Target, the bacterial ribonuclease VapC: MILDTNALSAFVDGDVAVGDILRRESRAALPVIVLGEFRYGIAMSRHRSDYEGWLERHLPAFDILTVTEDTAVVYAALRVALKKAAQPIPANDAWIAALALEHRLPVLSRDEHFDVVRGVRRRGW

Starting nanobody, numbered sequentially along the chain: QVQLQESGGGLVQPGGSLRLSCAASGTEISYLSGGWYRQAPGKERELVASITIKGSTTYAESVEGRFTISRDNVKNTLYLQMNSLKPEDTAMYYCRDNVENSWGQGTQVTVSS

In silico complex, binder last:
């Protein structure tokens, strides 16, 4: 299960539904892009110390997915397909989708942008 | 690890009120993100109310308008104010730290005439 930024934020905030989904999963994965967006989002938060504490305790339990040359091949192909279908998505969502295809993992997300990417399985909550 | 201790349960008449408390202790507690769950005999444990670190609350439909979750971050205590109690609210009530996935031992609430 790959978490997008909104799923990670809900999990860190103590959302019951997200927590229950992830505790049933054998593999939880975080794209490095998602970590970047999350760390940016908390930098000015009054809850920053809580979120940094959470990362320290829990981040080692995640598979951190990096962007590689193999990821770039998948990314380019899906971006061309979406452009031809007139269904573009934000670049960071396209990188997350490329990782999901490369690793054959579903994406935990409330963002319906993933539904237009052929071969990506999205789970909402 | 977070340790949780519930209190405030008991026997009450229909229409009555109770306030449950969940005292949290241990390491790594700045804000208690938690919930109250209940389990009646022969049933699965169900969510009653939850509160996130940011303060967002969620309630089961069966208790909405009657129950209020709150917390005191100074005392590291989670509360459930239960009003207009019904026999259907009879259950063991458990406190949970949703972030660390820790559970208390439970406190019995019995609503009977």
């Amino acid at each position: 299960m790959i978490l997008d930024t909104n799923a990670l934020s809900a999990f860190v905030d103590g959302d019951v539904a997200v927590g229950d989904i992830l505790r049933r999963e054998s593999r939880a994965a975080l794209p490095v892009i998602v970590l970047g967006e999350f760390r940016y989002g908390i930098a000015m938060s009054r809850h920053r110390s809580d979120y940094e504490g959470w990362l320290e305790r829990h981040l080692p339990a995640f598979d951190i997915l990096t962007v590689t040359e193999d990821t770039a091949v998948v990314y380019a192909a899906l971006r061309v397909a979406l452009k031809k279908a007139a269904q573009p998505i934000p670049a960071n969502d396209a990188w997350i989708a490329a990782l999901a295809l490369e690793h054959r993992l579903p994406v935990l997300s409330r963002d319906e942008h993933f539904d237009v990417v052929r071969g990506v399985r999205r789970r909402g909550w | 690890q977070v340790q949780l201790q519930e209190s405030g349960g008991g026997l009450v008449q229909p229409g009555g009120s109770l306030r449950l408390s969940c005292a949290a202790s241990g390491t790594e507690i700045s804000y208690l993100s938690g919930g109250w769950y209940r389990q009646a005999p022969g049933k699965e444990r169900e969510l009653v109310a939850s509160i996130t670190i940011k303060g967002s609350t969620t309630y089961a439909e069966s208790v909405e308008g009657r129950f209020t979750i709150s917390r005191d971050n100074v005392k590291n205590t989670l509360y459930l104010q239960m009003n207009s109690l019904k026999p259907e609210d009879t259950a063991m009530y458990y406190c949970r730290d949703n972030v660390e996935n820790s559970w208390g031992q439970g406190t019995q609430v019995t609503v009977s005439s």

All structures and outcomes described here came from model predictions, and none was measured in an experiment.

## Mutant 1: T52K and K54N

In the binder's CDR2, T52 and K54 both lay against target D13 and hydrogen-bonded to it, K54 through its backbone. Replacing them with lysine and asparagine greatly reduced predicted binding, and the model could not place the mutant reliably. Lysine might seem a natural partner for aspartate, but it may have been too long to replace the close threonine contact. Either mutation could have been responsible.

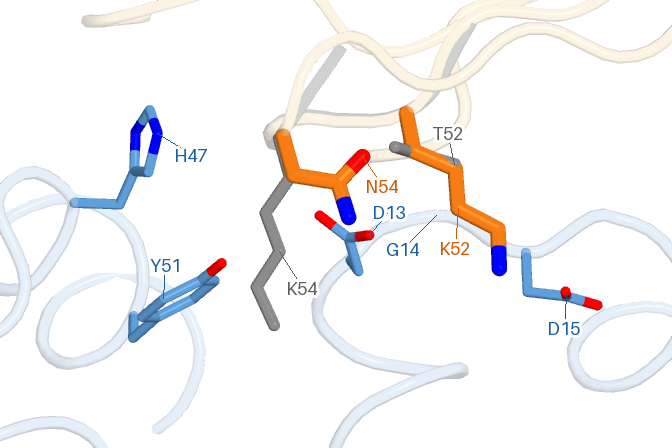
T52K and K54N overlaid on the parent pose near D13 and H47, with old side chains in gray, new ones in orange and target residues in blue. The close-ups each come from a single predicted structure, whose polar contacts are dashed; only those that persist from model to model count as bonds in the text.

## Mutant 2: Y31Q and K54G

Y31Q removed a CDR1 ring that rested on target H47, while K54G removed the lysine side chain beside target D13. The mutant ranked far worse, with no dependable binding geometry. Lost packing or a more flexible CDR2 could have contributed.

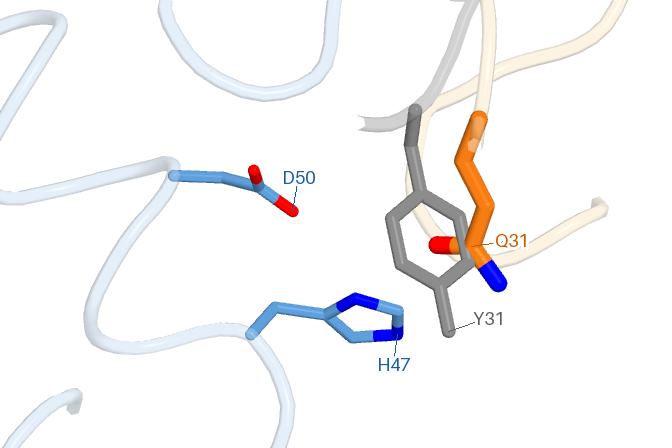
Y31Q overlaid on the parent pose, with target H47 and D50.

## Mutant 3: R96F

R96, in CDR3, formed a salt bridge with target D20 but also sat near the like charge of target R23. Phenylalanine here was predicted to be highly damaging, and the complex became uncertain. Losing the salt bridge and putting a hydrophobic ring among charged groups probably outweighed any relief from repulsion.

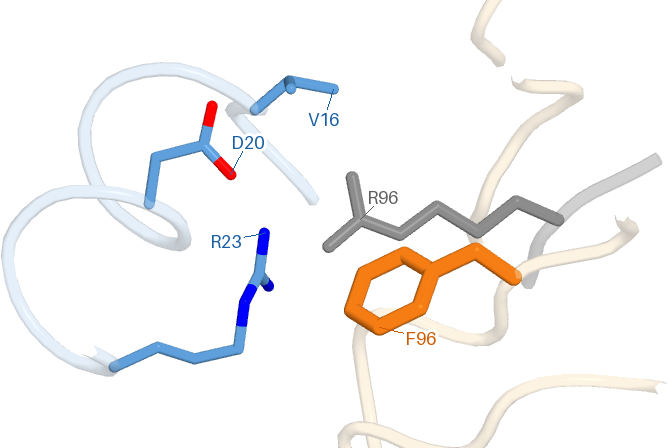
R96F with target V16, D20 and R23.

## Mutant 4: Y31F and N101D

Y31F took the hydroxyl off the ring touching target H47, and N101D added a negative charge where CDR3 met target R23. By the model, this mutant was less likely to bind. Its placement was too uncertain to show whether aspartate paired with R23, and the contacts did not explain why such conservative changes cost so much.

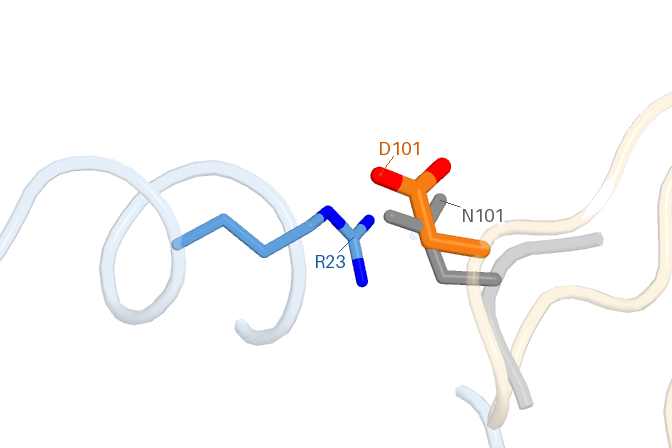
N101D beside target R23.

## Mutant 5: E100G

CDR3 residue E100 made a salt bridge with target R57 and a hydrogen bond with target H58. Cutting it back to glycine improved predicted binding, and this mutant became the parent sequence.

G100 made no stable contact, but the interface shifted around it. The binder's G26 backbone gained a hydrogen bond to target R57, and Y31 left target H47 for G53 and W54. Binder S33 and T52 lost their hydrogen bonds to target D13. Glycine may have freed the loop and let the nanobody settle against the target's W54 helix, a fit apparently worth more than the exposed salt bridge.

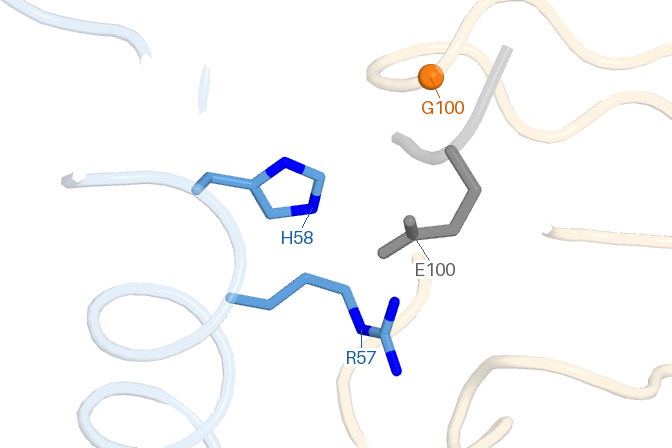
E100G with target R57 and H58.

## Mutant 6: S30R and T52S

S30 in CDR1 hydrogen-bonded to target D50, and T52 still leaned on target D13. Changing them to arginine and serine was predicted to be strongly deleterious, leaving no trustworthy pose. Arginine may have been too large for the serine's short-range bond, while serine at 52 gave up a methyl group that could aid packing.

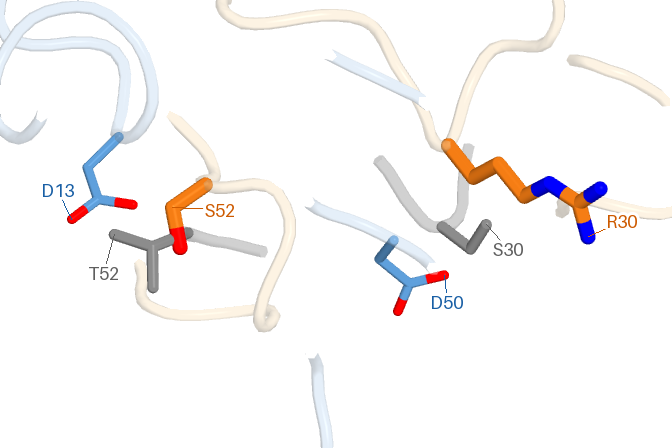
S30R and T52S with target D13 and D50.

## Mutant 7: I53D

In the parent sequence, CDR2 residue I53 nestled against target D50, Y51 and W54. With aspartate in its place, the design ranked far worse and could not be docked with confidence. The likely cost was twofold: hydrophobic contact with the aromatic rings was lost, and a negative charge was brought next to D50.

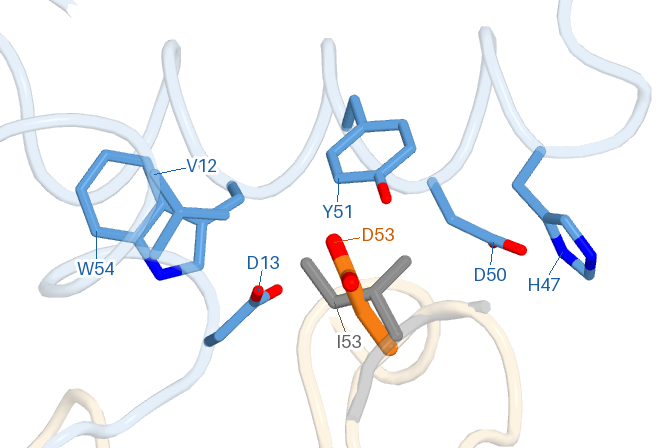
I53D overlaid on the parent pose, with target D50, Y51 and W54.

## Mutant 8: G26S and Y31H

Both mutations fell in CDR1, where the G26 backbone bonded to target R57 and Y31 covered target D50, G53 and W54. Predicted binding was sharply reduced, and no clear arrangement emerged. Serine may have restricted a backbone shape open to glycine, or histidine may have fitted the helix surface less well.

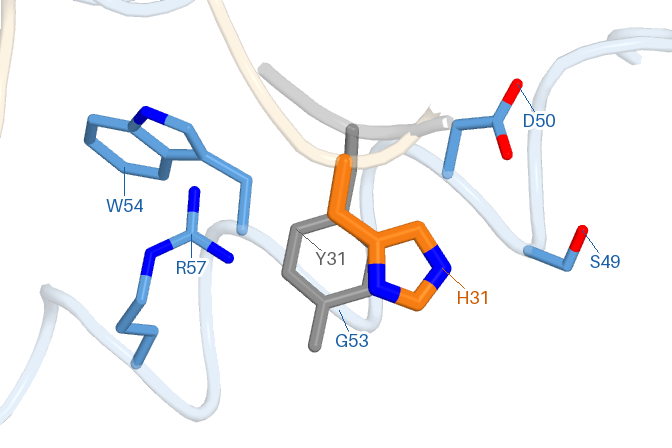
Y31H with target D50, G53, W54 and R57.

## Mutant 9: K54V

K54V put a short, branched side chain in place of the CDR2 lysine, which by then rested on target H47. The mutant ranked worse. Valine kept the H47 contact and added target Y51, but binder S30 lost its hydrogen bond to target D50, and binder Y31 came away from target W54. The local gain seemed to come at the price of displacing CDR1.

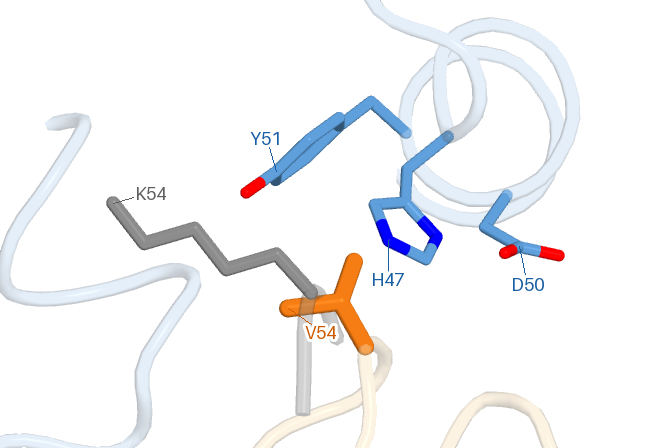
K54V with target H47, D50 and Y51.

## Mutant 10: V99Y and N101G

In CDR3, V99 sat against target F11, W54 and H58, and N101 against target R23. Tyrosine and glycine at these positions made the design much less likely to bind, by the model, and its pose was unresolved. Tyrosine may have overfilled the space among the rings, although loss of the asparagine contact could also have mattered.

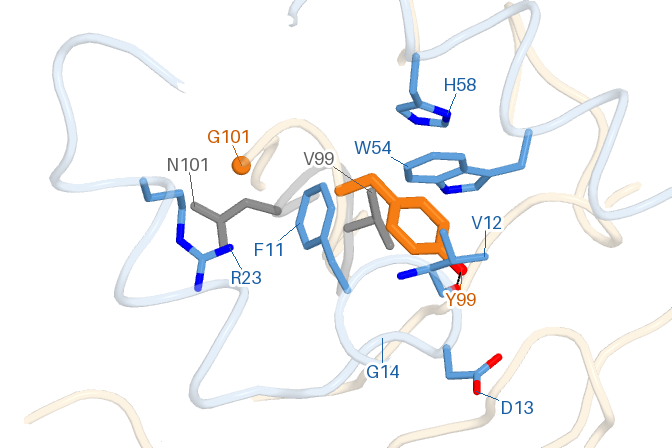
V99Y and N101G with target F11, R23, W54 and H58.

## Mutant 11: S30N and S33K

These mutations replaced two CDR1 serines: S30, bonded to target D50, and S33, which bonded to the target V12 backbone and touched D13. The pair was predicted to be very damaging, with no reliable interface to inspect. Both bonds plausibly depended on a small hydroxyl-bearing side chain that allowed close approach.

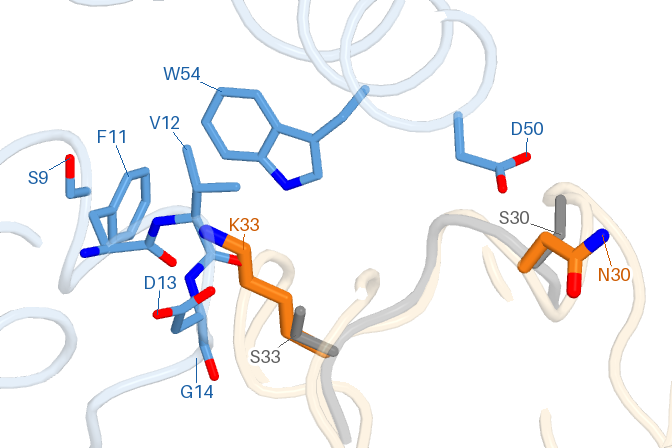
S30N and S33K overlaid on the parent pose, with target V12, D13 and D50.

## Mutant 12: T27V and S30E

T27V altered a CDR1 residue that only grazed target R57, while S30E replaced the hydrogen-bond partner of target D50. Predicted binding was heavily reduced, and the binder's position became doubtful. Repulsion between glutamate and D50 was the more obvious suspect, though valine's effect was not tested alone.

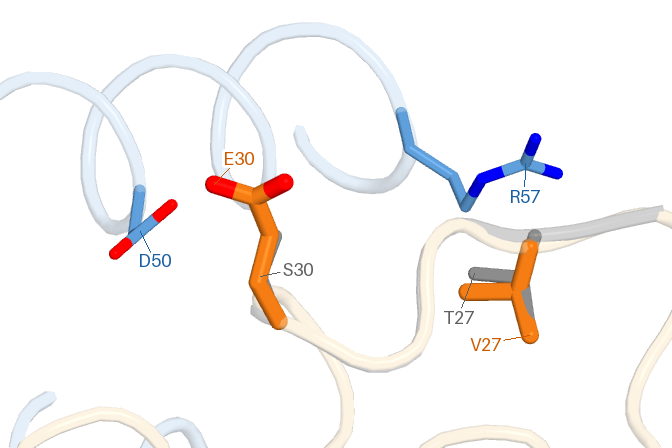
T27V and S30E overlaid on the parent pose, with target D50 and R57.

## Mutant 13: Y31I and K54Q

Isoleucine replaced Y31, which lay over target D50, G53 and W54, and glutamine replaced K54 beside target H47. This combination ranked far worse and gave no credible pose. A branched side chain may have sat poorly on the flat surface at G53, but glutamine's share of the loss was unknown.

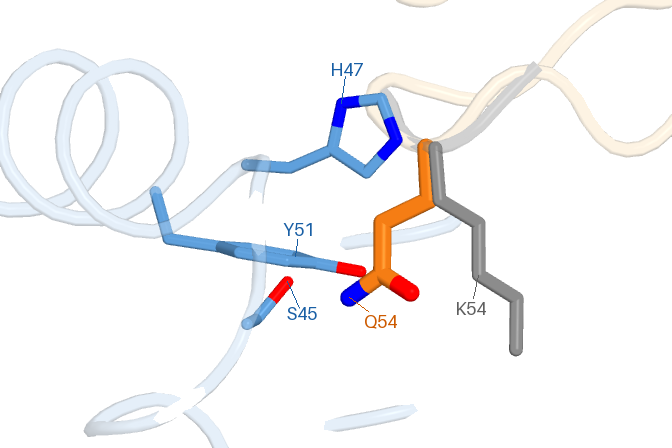
K54Q overlaid on the parent pose, with target S45, H47 and Y51.

## Mutant 14: Y31R and K54A

Y31R put a long, positive side chain in place of the ring on target D50, G53 and W54, and K54A shortened the residue touching target H47. Together they were predicted to be highly advantageous, and both entered the parent sequence.

R31 lay along target D50 and G53 without the W54 contact, and A54 only brushed target H47 and Y51. The binder's G26 bond to target R57 disappeared. Arginine may have complemented the acidic D50, although no salt bridge was seen, and alanine may have left CDR1 more room than valine had. The contacts did not fully explain so large a gain, and neither mutation could be credited alone.

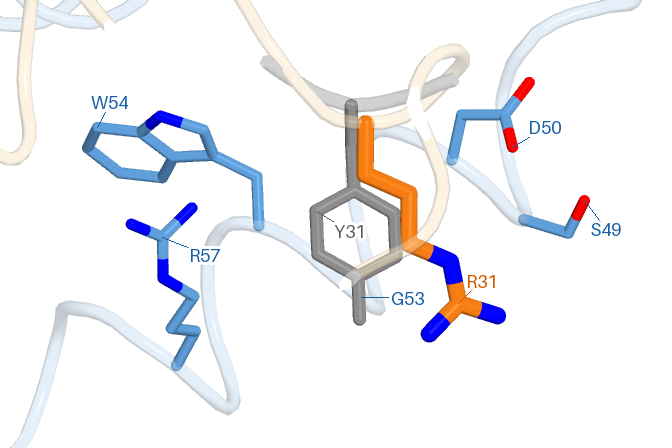
Y31R with target D50, G53, W54 and R57.

## Mutant 15: R31N and V99M

R31N shortened and neutralized the side chain on target D50 and G53, while V99M lengthened the one against target F11, W54 and H58. The model rated this mutant far less likely to bind and found no convincing placement. Asparagine may have lacked arginine's reach and charge, and methionine, like tyrosine earlier, may have been too large for position 99.

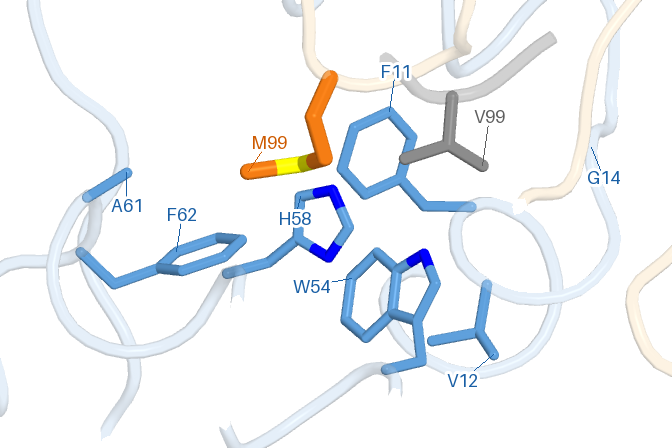
V99M with target F11, W54 and H58.

## Mutant 16: G34M and N98L

G34 in CDR1 had no lasting contact with the target, whereas N98 in CDR3 touched target G14 and made a backbone hydrogen bond to target R23. Methionine and leucine were predicted to be beneficial, and both were kept. L98 stayed on G14 without the R23 bond, and M34 remained out of steady contact. Leucine may have suited the surface near target V16, or methionine may have supported the loops from within, but the contacts did not settle this.

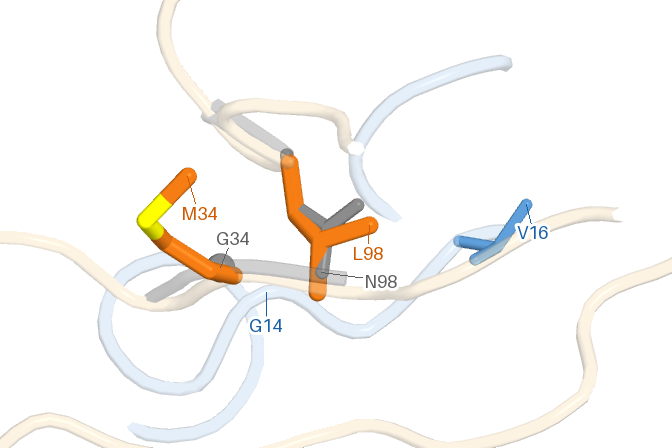
G34M and N98L with target G14 and V16.

## The resulting design

Mutant 16 was the best overall, carrying Y31R, G34M, K54A, N98L and E100G. It ranked far better than the starting nanobody and had a confidently predicted interface.

Final sequence: QVQLQESGGGLVQPGGSLRLSCAASGTEISRLSMGWYRQAPGKERELVASITIAGSTTYAESVEGRFTISRDNVKNTLYLQMNSLKPEDTAMYYCRDLVGNSWGQGTQVTVSS

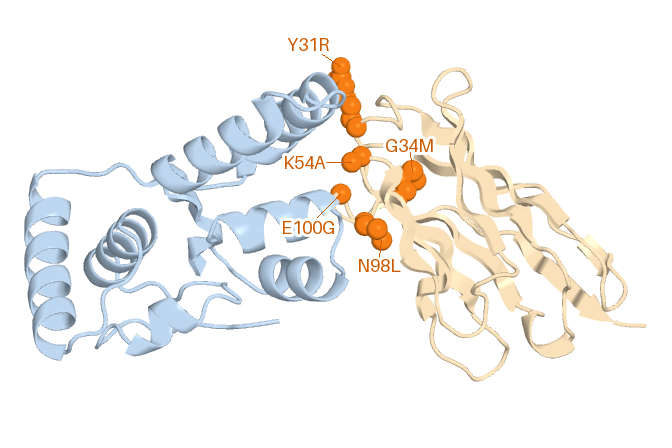
The whole final complex, with the target in pale blue, the binder in pale orange and side chains that differ from the start as orange spheres.

## What the predictions favored

The predictions favored compact hydrophobic side chains against the target's aromatic surface, with binder I53 on Y51 and W54, and binder V99 on F11, W54 and H58. Small polar residues held the neighboring sites: S30 bonded to target D50, S33 bonded to the target V12 backbone, and T52 rested on target D13. Every mutant changing one of these five ranked far worse, though only I53D was tested alone.

Elsewhere, the model preferred glycine at 100, arginine at 31 together with alanine at 54, and leucine at 98 together with methionine at 34. Binder D97 formed the final salt bridge to target R57, and N101 lay against target R23. Binder E28 and R96 remained near like charges, at target D50 and R23 respectively, but phenylalanine at 96 had been highly damaging in the starting design.

The predictions argued against acidic residues at 30 or 53, close to target D50, against larger side chains at 30, 33 and 99, and against valine at 54. Above all, they favored a close fit across the three loops over any single charge pair or added contact.